Researcher: The target is a DUF1566 domain-containing protein from Ralstonia, and the binder is a 79-residue minibinder.

Target sequence: MTRIENEIEEDGSVVAFEVAGARVTLSTESIKANWLKNLTAKPEPVPGIPGLFLAYGEHYAGVILGKDGAPNYHLILLPGDENEITWDKAKEWAASINGELPTRREQALLYANLPEQFEKTWYWSSEQSASYSFCAWCQHFSGGLQLNYRKNYELRARAVRRLTF

Starting binder sequence: SHMTDKQLLQFLYVLIQGGQLEAALKLVEQTIAGLKRKRDQARAAGNKKLAKAANEFVLQFEDLKAFVKVRIAERRAAQ

Backbone model:
């Protein structure tokens, strides 16, 4: 714990403790945002789409058309956001919340339908560059531009899940 | 390793929404226990603000614990 972190904990705005061998820090600001109450909310059905339910913090992004014999699927944006994370760690993080990093097609749909859910900066996609093995694709959410970035850069990440129909 | 509040809540979200209710309950109980230890340490050190903050988290996670227990009971009744 740094000196700044110690000063924040001493004034009661952050509580740090251990759970199952991991260090956890809780900000009182996050609790005031009622995250715990929203965890207990019933999943909401999406009108007109039988069997599709959204948990708290999930957002429906729309349909991705399947290609080359693959089925169509609903794209769902998962809650959670990583501020500064390398590409390999972003993939691991997304898997840890039962999701995946979005593909480029999925990022385009996310920008089109859910731009307010993203900071206006670069977010990792799941796609490695075919031309440069040390790079992966990412999208800037101010205008939807997609470029390759070096995998060891720290960009933002969000995760999606898919429901075939 | 280190977990932020967002990461802990995301993990609980995944467990609850994925139907792993017993694992969620265990994690909530462990979180409550850790918070109570921190609250007691803060009280012993005379840090009233930290002790109050830790206890407020205890109360909120106790509510989440009760919710998870209800979800387990509902699942049993549906079988």
């Amino acid at each position: 714990m740094t000196r700044i972190e110690n000063e924040i904990e001493e004034d009661g705005s952050v509580v740090a403790f251990e759970v199952a061998g991991a260090r956890v820090t809780l900000s009182t600001e996050s609790i005031k945002a009622n995250w715990l109450k929203n965890l207990t909310a019933k999943p909401e059905p999406v009108p007109g789409i039988p069997g599709l339910f959204l948990a708290y913090g999930e957002h429906y992004a729309g349909v991705i058309l399947g290609k080359d014999g693959a089925p169509n699927y609903h794209l769902i944006l998962l809650p959670g956001d990583e501020n500064e994370i390398t590409w390999d760690k972003a993939k691991e993080w997304a898997a840890s919340i039962n999701g995946e990093l979005p593909t480029r097609r999925e990022q385009a749909l996310l920008y089109a339908n859910l731009p307010e859910q993203f900071e206006k900066t670069w977010y990792w996609s799941s796609e490695q560059s075919a031309s440069y093995s040390f790079c992966a694709w990412c999208q800037h959410f101010s205008g939807g531009l997609q470029l390759n970035y070096r995998k060891n850069y720290e960009l933002r990440a969000r995760a999606v899940r898919r429901l075939t129909f | 390793s280190h977990m932020t509040d967002k990461q802990l809540l995301q993990f609980l979200y995944v467990l609850i929404q994925g139907g792993q209710l017993e694992a969620a309950l265990k994690l909530v109980e462990q979180t409550i226990a850790g918070l109570k230890r921190k609250r007691d340490q803060a009280r012993a050190a005379g840090n009233k603000k930290l002790a109050k903050a830790a206890n407020e988290f205890v109360l909120q996670f106790e509510d989440l614990k009760a919710f998870v227990k209800v979800r387990i009971a509902e699942r049993r009744a549906a079988q």

Every structure and binding effect discussed here is computed, not measured. The first mutant is M3I + F67E. Binder Met3 sits in a short strand, sharing backbone hydrogen bonds with the target's Arg23 and Thr25. Binder Phe67, on helix 3, lies against the target's Thr40. What is the consequence for binding?

Modeller: Predicted binding is enhanced, so this mutant becomes the running best. Ile3 keeps both backbone pairings and adds contact with the target's Ala22, while Glu67 still rests against Thr40. A branched side chain plausibly suits a strand, and a charged one suits a rim position better than an exposed aromatic ring. The predictions can't say which mutation matters more.

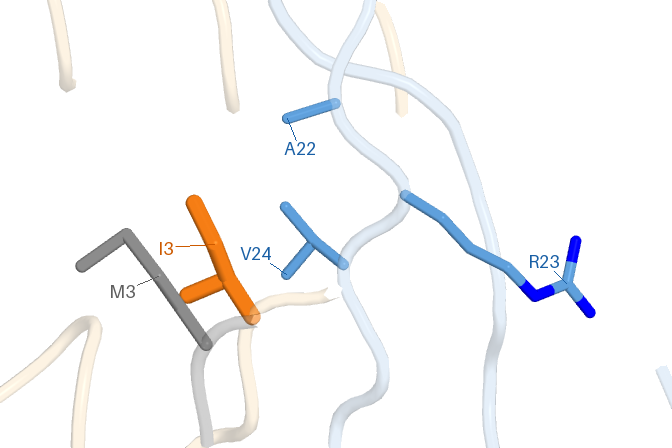
M3I beside the target's Ala22, Arg23 and Val24, with the old side chain in gray, the new one in orange and the target's residues in blue. In every panel, a dashed line is a polar contact in that particular model; the text follows the consensus of the predictions, so the two can differ.

Researcher: Next is L9Y + L12I, both on helix 1. Binder Leu9 lies against the target's Trp35, and Leu12 only grazes the target's Leu39. Which way does affinity shift?

Modeller: Downward, and by a lot; the predicted affinity likely drops, and the running best stays. The model can't place this mutant reliably on the target, so there are no new contacts to interpret. Tyrosine's extra bulk at position 9 may be part of the trouble, but the two mutations aren't separated.

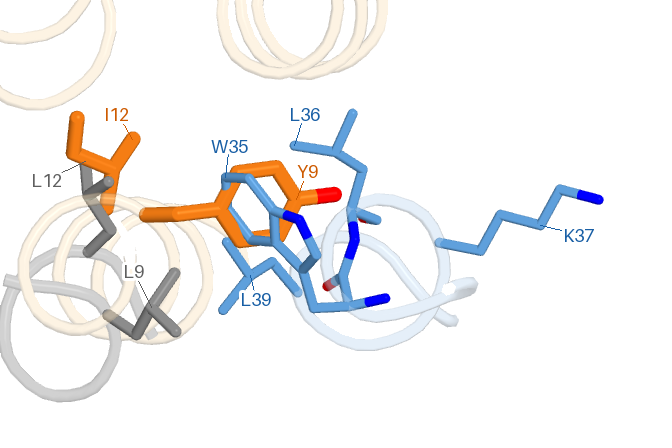
L9Y and L12I, laid onto the earlier design's pose, near the target's Trp35, Leu36, Lys37 and Leu39.

Researcher: Does T31W + D63K improve binding? Binder Thr31, on helix 2, touches the target's Phe17. Binder Asp63, on helix 3, has only marginal contact with the target's Leu36.

Modeller: No, it makes predicted binding worse, and the running best is unchanged. Trp31 covers both Phe17 and Val19 of the target, yet Lys63 finds no lasting partner. Elsewhere, binder Asp5 loses its contact with the target's Ile31. Tryptophan may simply be too large for this spot, although D63K could share the blame. Either way, more contact at position 31 doesn't rescue the mutant.

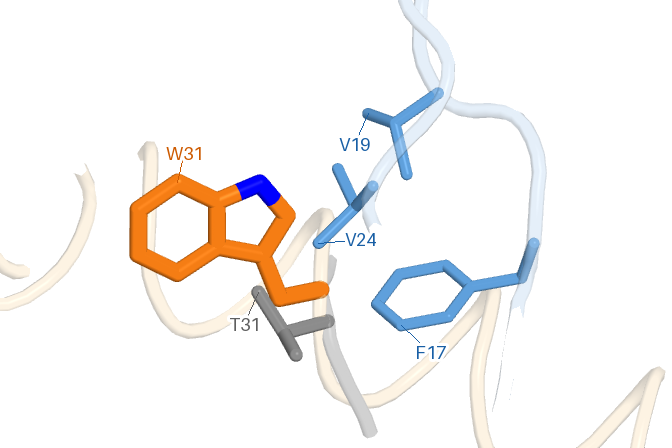
T31W near the target's Phe17, Val19 and Val24.

Researcher: Now L9K + T31V on the running best. Leu9 again starts against the target's Trp35, and Thr31 against its Phe17. What happens to binding?

Modeller: Predicted binding is greatly enhanced, and this mutant is the new running best. The Lys9 side chain hydrogen-bonds to the backbone of the target's Trp35 while lying along Trp35 and Leu39. Val31 keeps the contact with Phe17. Lysine probably gains by pairing a long greasy stem with a polar end, and valine is more hydrophobic than threonine at a similar size. The gain belongs to the pair, since neither is tested alone.

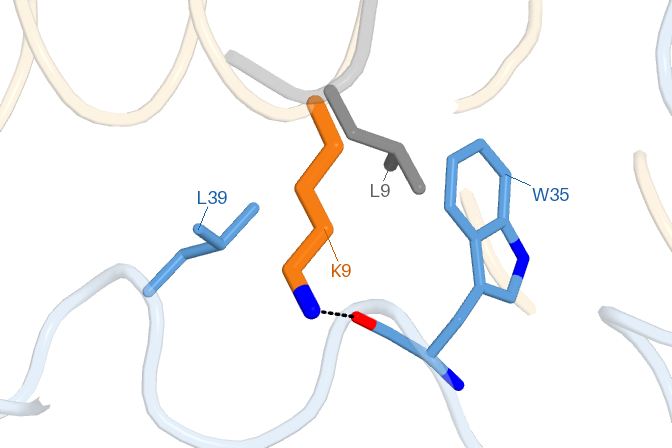
L9K beside the target's Trp35 and Leu39.

Researcher: Which way does I3L + L35I move affinity? Binder Ile3 holds the backbone pairing with the target's Arg23 and Thr25, and binder Leu35, on helix 2, touches the target's Phe17.

Modeller: Neither direction; predicted affinity is likely unchanged, and the running best is kept. Leu3 retains the pairing and leans on the target's Val24, while Ile35 still meets Phe17. These are swaps between hydrophobic side chains of equal size, which may be why so little changes.

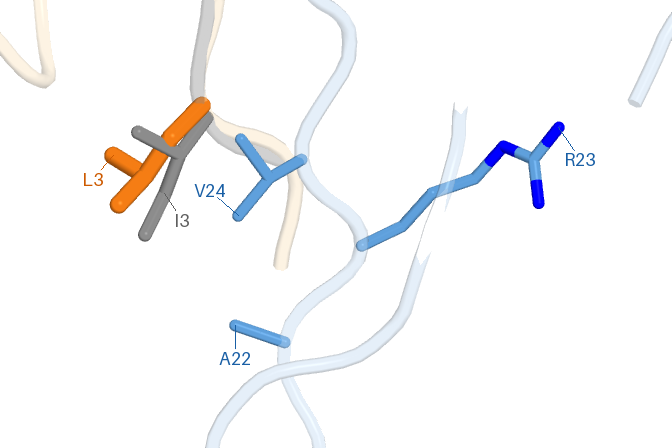
I3L near the target's Ala22, Arg23 and Val24.

Researcher: Does L12I + L64I help? Leu12 still has only slight contact with the target's Leu39, whereas binder Leu64, on helix 3, sits firmly against that same residue.

Modeller: No, it makes predicted binding far worse, so the running best stands. The binder shifts on the target, and neither isoleucine keeps a steady contact. Lys9 also loses its hydrogen bond to the backbone of Trp35, and Tyr13 its contact with Leu39. Isoleucine's different shape may disturb how the helices fit together, but that is a guess, and the mutations aren't separated.

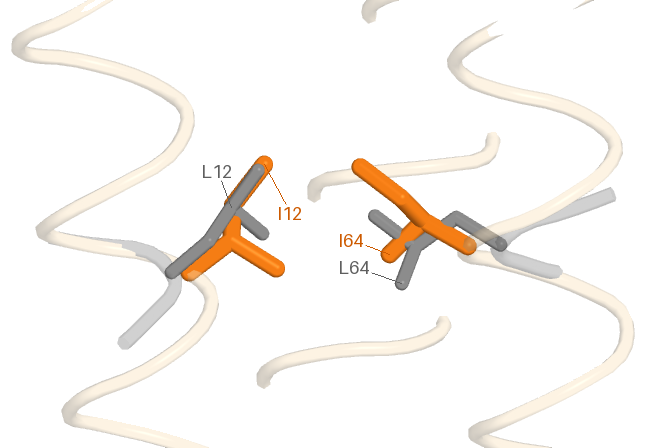
L12I and L64I, with the old binder laid onto the new pose and no target residue close enough to be drawn.

Researcher: What does L12M + F57L do? Leu12 is as before. Binder Phe57, on helix 3, reaches the target's Val15, Leu26, Thr28, Ser30, Ile31 and Trp35.

Modeller: Predicted binding is reduced, and the running best remains. Met12 still has only a light touch on Leu39. Leu57 keeps Val15, Leu26 and Ile31 but gives up Thr28, Ser30 and Trp35. The likeliest reason is that leucine is smaller than phenylalanine and fills less of this hydrophobic site, though L12M may contribute.

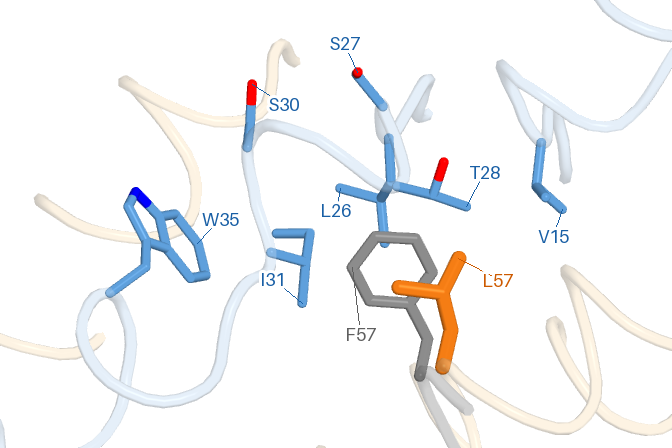
F57L among the target's Val15, Leu26, Ser27, Thr28, Ser30, Ile31 and Trp35.

Researcher: Which way does V14N + E67Q push affinity? Binder Val14, on helix 1, rests on the target's Ile97. Glu67 hydrogen-bonds to the target's Thr40.

Modeller: Downward; predicted affinity likely drops, and the running best holds. The Asn14 side chain hydrogen-bonds to the backbone of the target's Ser96 but loses Ile97. Gln67 keeps the contacts that Glu67 had, with no charge. A polar side chain probably suits greasy Ile97 poorly, but this pair can't prove it.

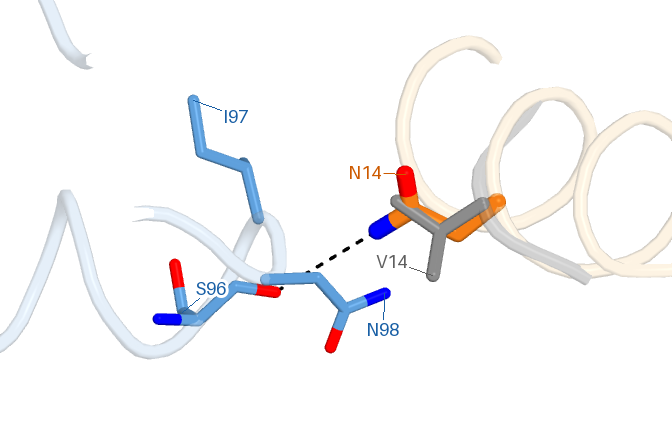
V14N near the target's Ser96, Ile97 and Asn98.

Researcher: Does F11K improve binding? Binder Phe11 is on helix 1 and has no steady contact with the target.

Modeller: Yes, predicted binding improves, and this mutant becomes the running best. Lys11 has no steady target contact either, so the interface doesn't explain the gain. One possibility is that a charged side chain is more at ease in water than an aromatic ring.

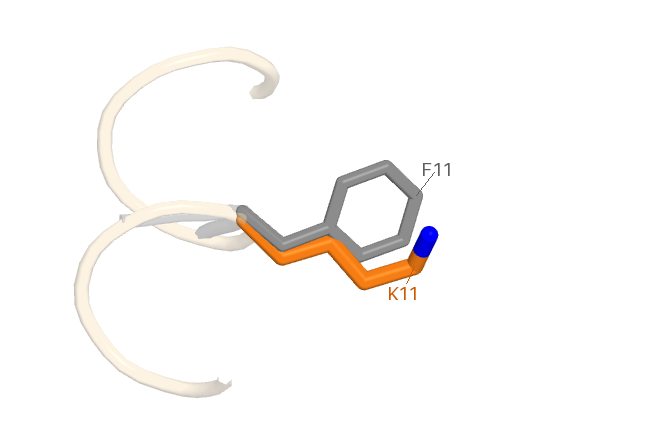
F11K, with no target residue close enough to be drawn.

Researcher: What about K9R + V14M? Lys9 has its hydrogen bond to the backbone of the target's Trp35 and lies along Trp35 and Leu39. Val14 rests on the target's Ile97.

Modeller: Predicted binding is reduced; the running best stays. Arg9 keeps those contacts and adds a hydrogen bond to the backbone of the target's Lys37, and Met14 touches both Ser96 and Ile97. But binder Lys6 loses its salt bridge with the target's Asp81, and Gln10 its hydrogen bond to Trp93. The larger side chains may disturb these neighbors, though which one does so is unclear.

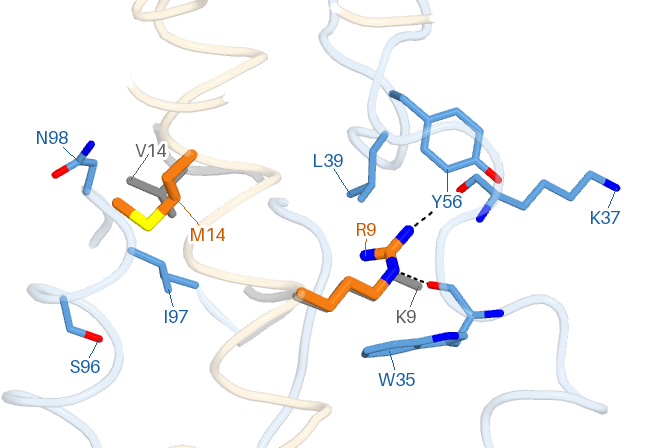
K9R and V14M near the target's Trp35, Lys37, Leu39, Tyr56, Ser96, Ile97 and Asn98.

Researcher: And the direction for L8M + L35T? Binder Leu8, on helix 1, lightly meets the target's Val24, Leu26 and Trp35, while Leu35 touches Phe17.

Modeller: Neither direction; predicted affinity is likely unchanged, and the running best is kept. Met8 settles against Val24 and Trp35, and Thr35 still reaches Phe17. Position 35 seems tolerant, perhaps because even a smaller, more polar side chain keeps that contact.

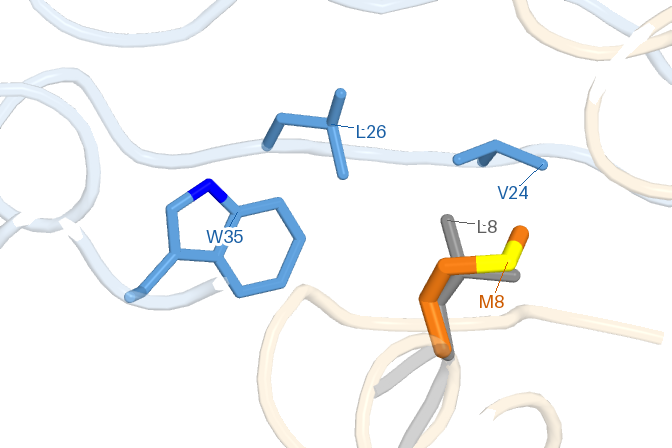
L8M near the target's Val24, Leu26 and Trp35.

Researcher: Does K9R + V14A improve binding? The starting contacts are the same: Lys9 with Trp35 and Leu39, Val14 with Ile97.

Modeller: No, it makes predicted binding far worse, and the running best is unchanged. Arg9 now touches only Trp35, without the hydrogen bond. Ala14 still meets Ile97, and its backbone hydrogen-bonds to the target's Asn98. Alanine probably offers Ile97 too little hydrophobic surface, but the losses at position 9 are mixed in.

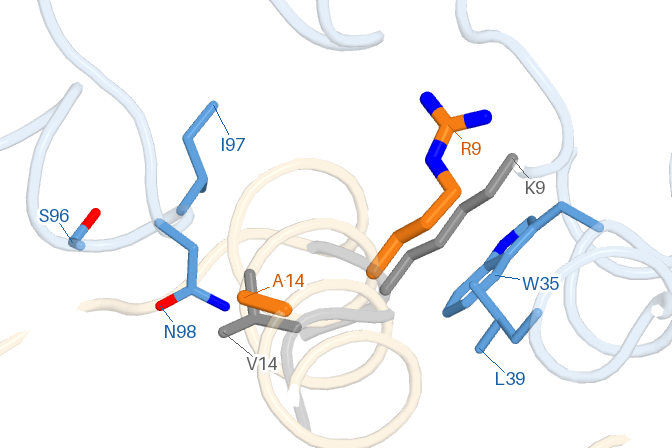
K9R and V14A near the target's Trp35, Leu39, Ser96, Ile97 and Asn98.

Researcher: What is the effect of G34F + E56W? Binder Gly34, on helix 2, just brushes the target's Phe17 and Glu18. Binder Glu56, on helix 3, sits against the target's Ile31.

Modeller: Predicted binding is strongly reduced, and the running best stands. Phe34 covers Phe17 and Val19, and Trp56 covers Ile31 and Lys32, but binder Gln60 loses its hydrogen bond to the backbone of Ile31. Two bulky rings may crowd an interface that already fits; their effects aren't separated.

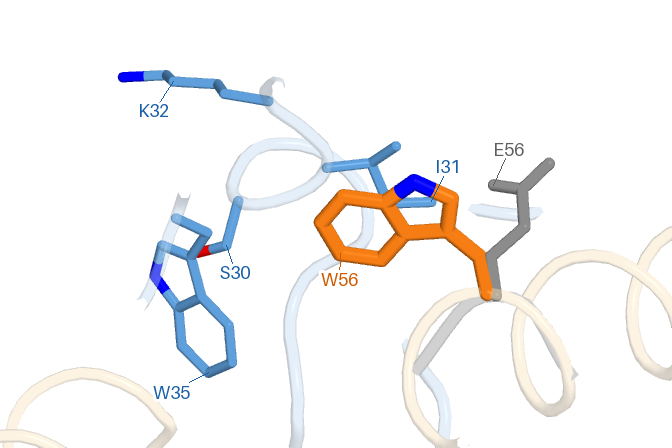
E56W near the target's Ser30, Ile31, Lys32 and Trp35.

Researcher: Which way does V14N shift affinity by itself, with Val14 starting against Ile97?

Modeller: Downward, by a wide margin; predicted affinity likely drops, and the running best stays. Asn14 hydrogen-bonds to the backbone of Ser96 and even keeps some contact with Ile97, while Gln10 loses its hydrogen bond to Trp93. With no companion mutation, the penalty belongs to V14N: the new hydrogen bond apparently doesn't repay the lost hydrophobic character.

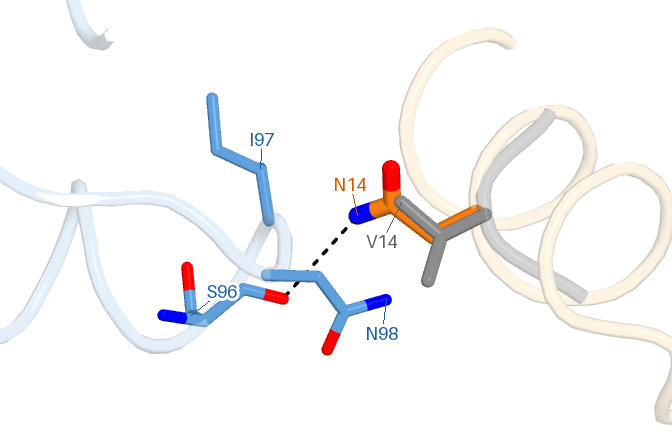
V14N, as a single mutation, near the target's Ser96, Ile97 and Asn98.

Researcher: Does K9A + F57Y help? Lys9 has its usual contacts with Trp35 and Leu39, and Phe57 touches Val15, Leu26, Thr28, Ile31 and Trp35.

Modeller: No, it makes predicted binding far worse; the running best is kept. Ala9 still touches Trp35 but loses the hydrogen bond and Leu39. The Tyr57 side chain hydrogen-bonds to the backbone of the target's Ser27, keeping Leu26 and Ile31 but losing Val15, Thr28 and Trp35. A short side chain at 9 and a polar hydroxyl at 57 both look unfavorable, in unknown proportion.

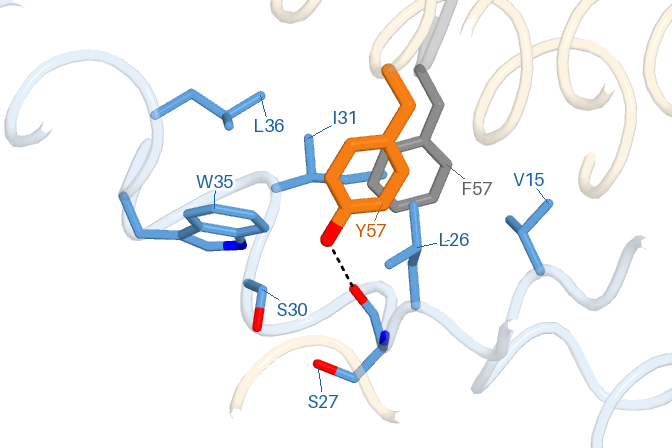
F57Y among the target's Val15, Leu26, Ser27, Ser30, Ile31, Trp35 and Leu36.

Researcher: And Q60L + R75Q? Binder Gln60, on helix 3, hydrogen-bonds to Trp35 and to the backbone of Ile31. Arg75, farther along that helix, has no steady target contact.

Modeller: Predicted binding is unaltered, so the running best remains. Leu60 has only faint contact with the target's Asn34 and Leu36, and Gln75 touches nothing steadily. The contacts don't explain why losing two hydrogen bonds costs so little.

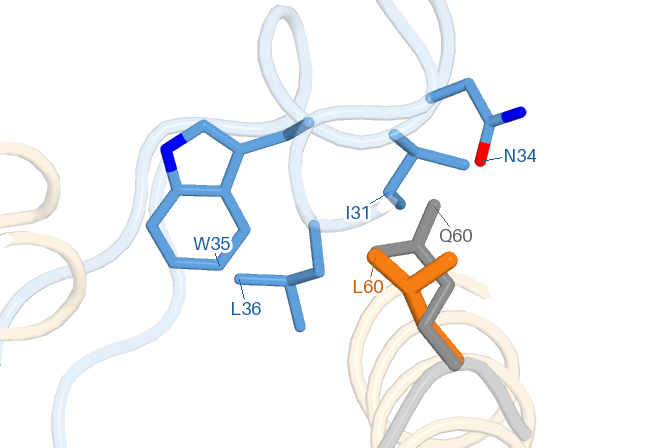
Q60L near the target's Ile31, Asn34, Trp35 and Leu36.

Researcher: Which design finishes as the overall best?

Modeller: The F11K mutant, which carries M3I + F67E + L9K + T31V + F11K and is predicted to bind far better than the start.

Final binder sequence: SHITDKQLKQKLYVLIQGGQLEAALKLVEQVIAGLKRKRDQARAAGNKKLAKAANEFVLQFEDLKAEVKVRIAERRAAQ

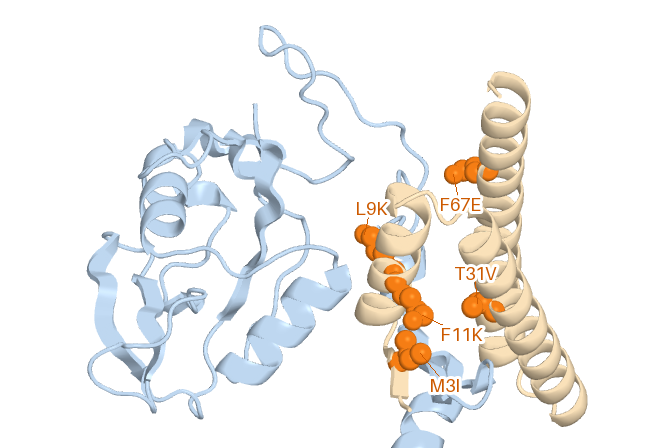
The whole final complex, with the target in pale blue, the binder in pale orange and the side chains that differ from the start as orange spheres.

Researcher: So what does this target want from a binder?

Modeller: The predictions favor a strand pairing with the backbone of Arg23 and Thr25, with a hydrophobic residue at binder position 3; isoleucine and leucine look interchangeable there. Position 9 favors lysine, long enough to lie along Trp35 and Leu39 and polar enough to hydrogen-bond. Arginine and alanine appear only in weaker mutants, always with a companion mutation.

Position 14 wants valine against Ile97. Asparagine is the clearest thing to avoid, since it fails alone; alanine and methionine look poor, with less certainty. Position 57 favors phenylalanine among Val15, Leu26, Ile31 and Trp35, over leucine or tyrosine. Facing Phe17, valine at 31 looks better than tryptophan, while position 35 is forgiving. Leucine seems the safer choice at 12 and 64.

Charged contacts, such as binder Lys38 with Glu9 and Lys6 with Asp81, frame the site, though no mutation tests them directly. Above all, the predictions warn against adding bulk or hydrogen bonds for their own sake: several mutants gain contacts and still rank lower.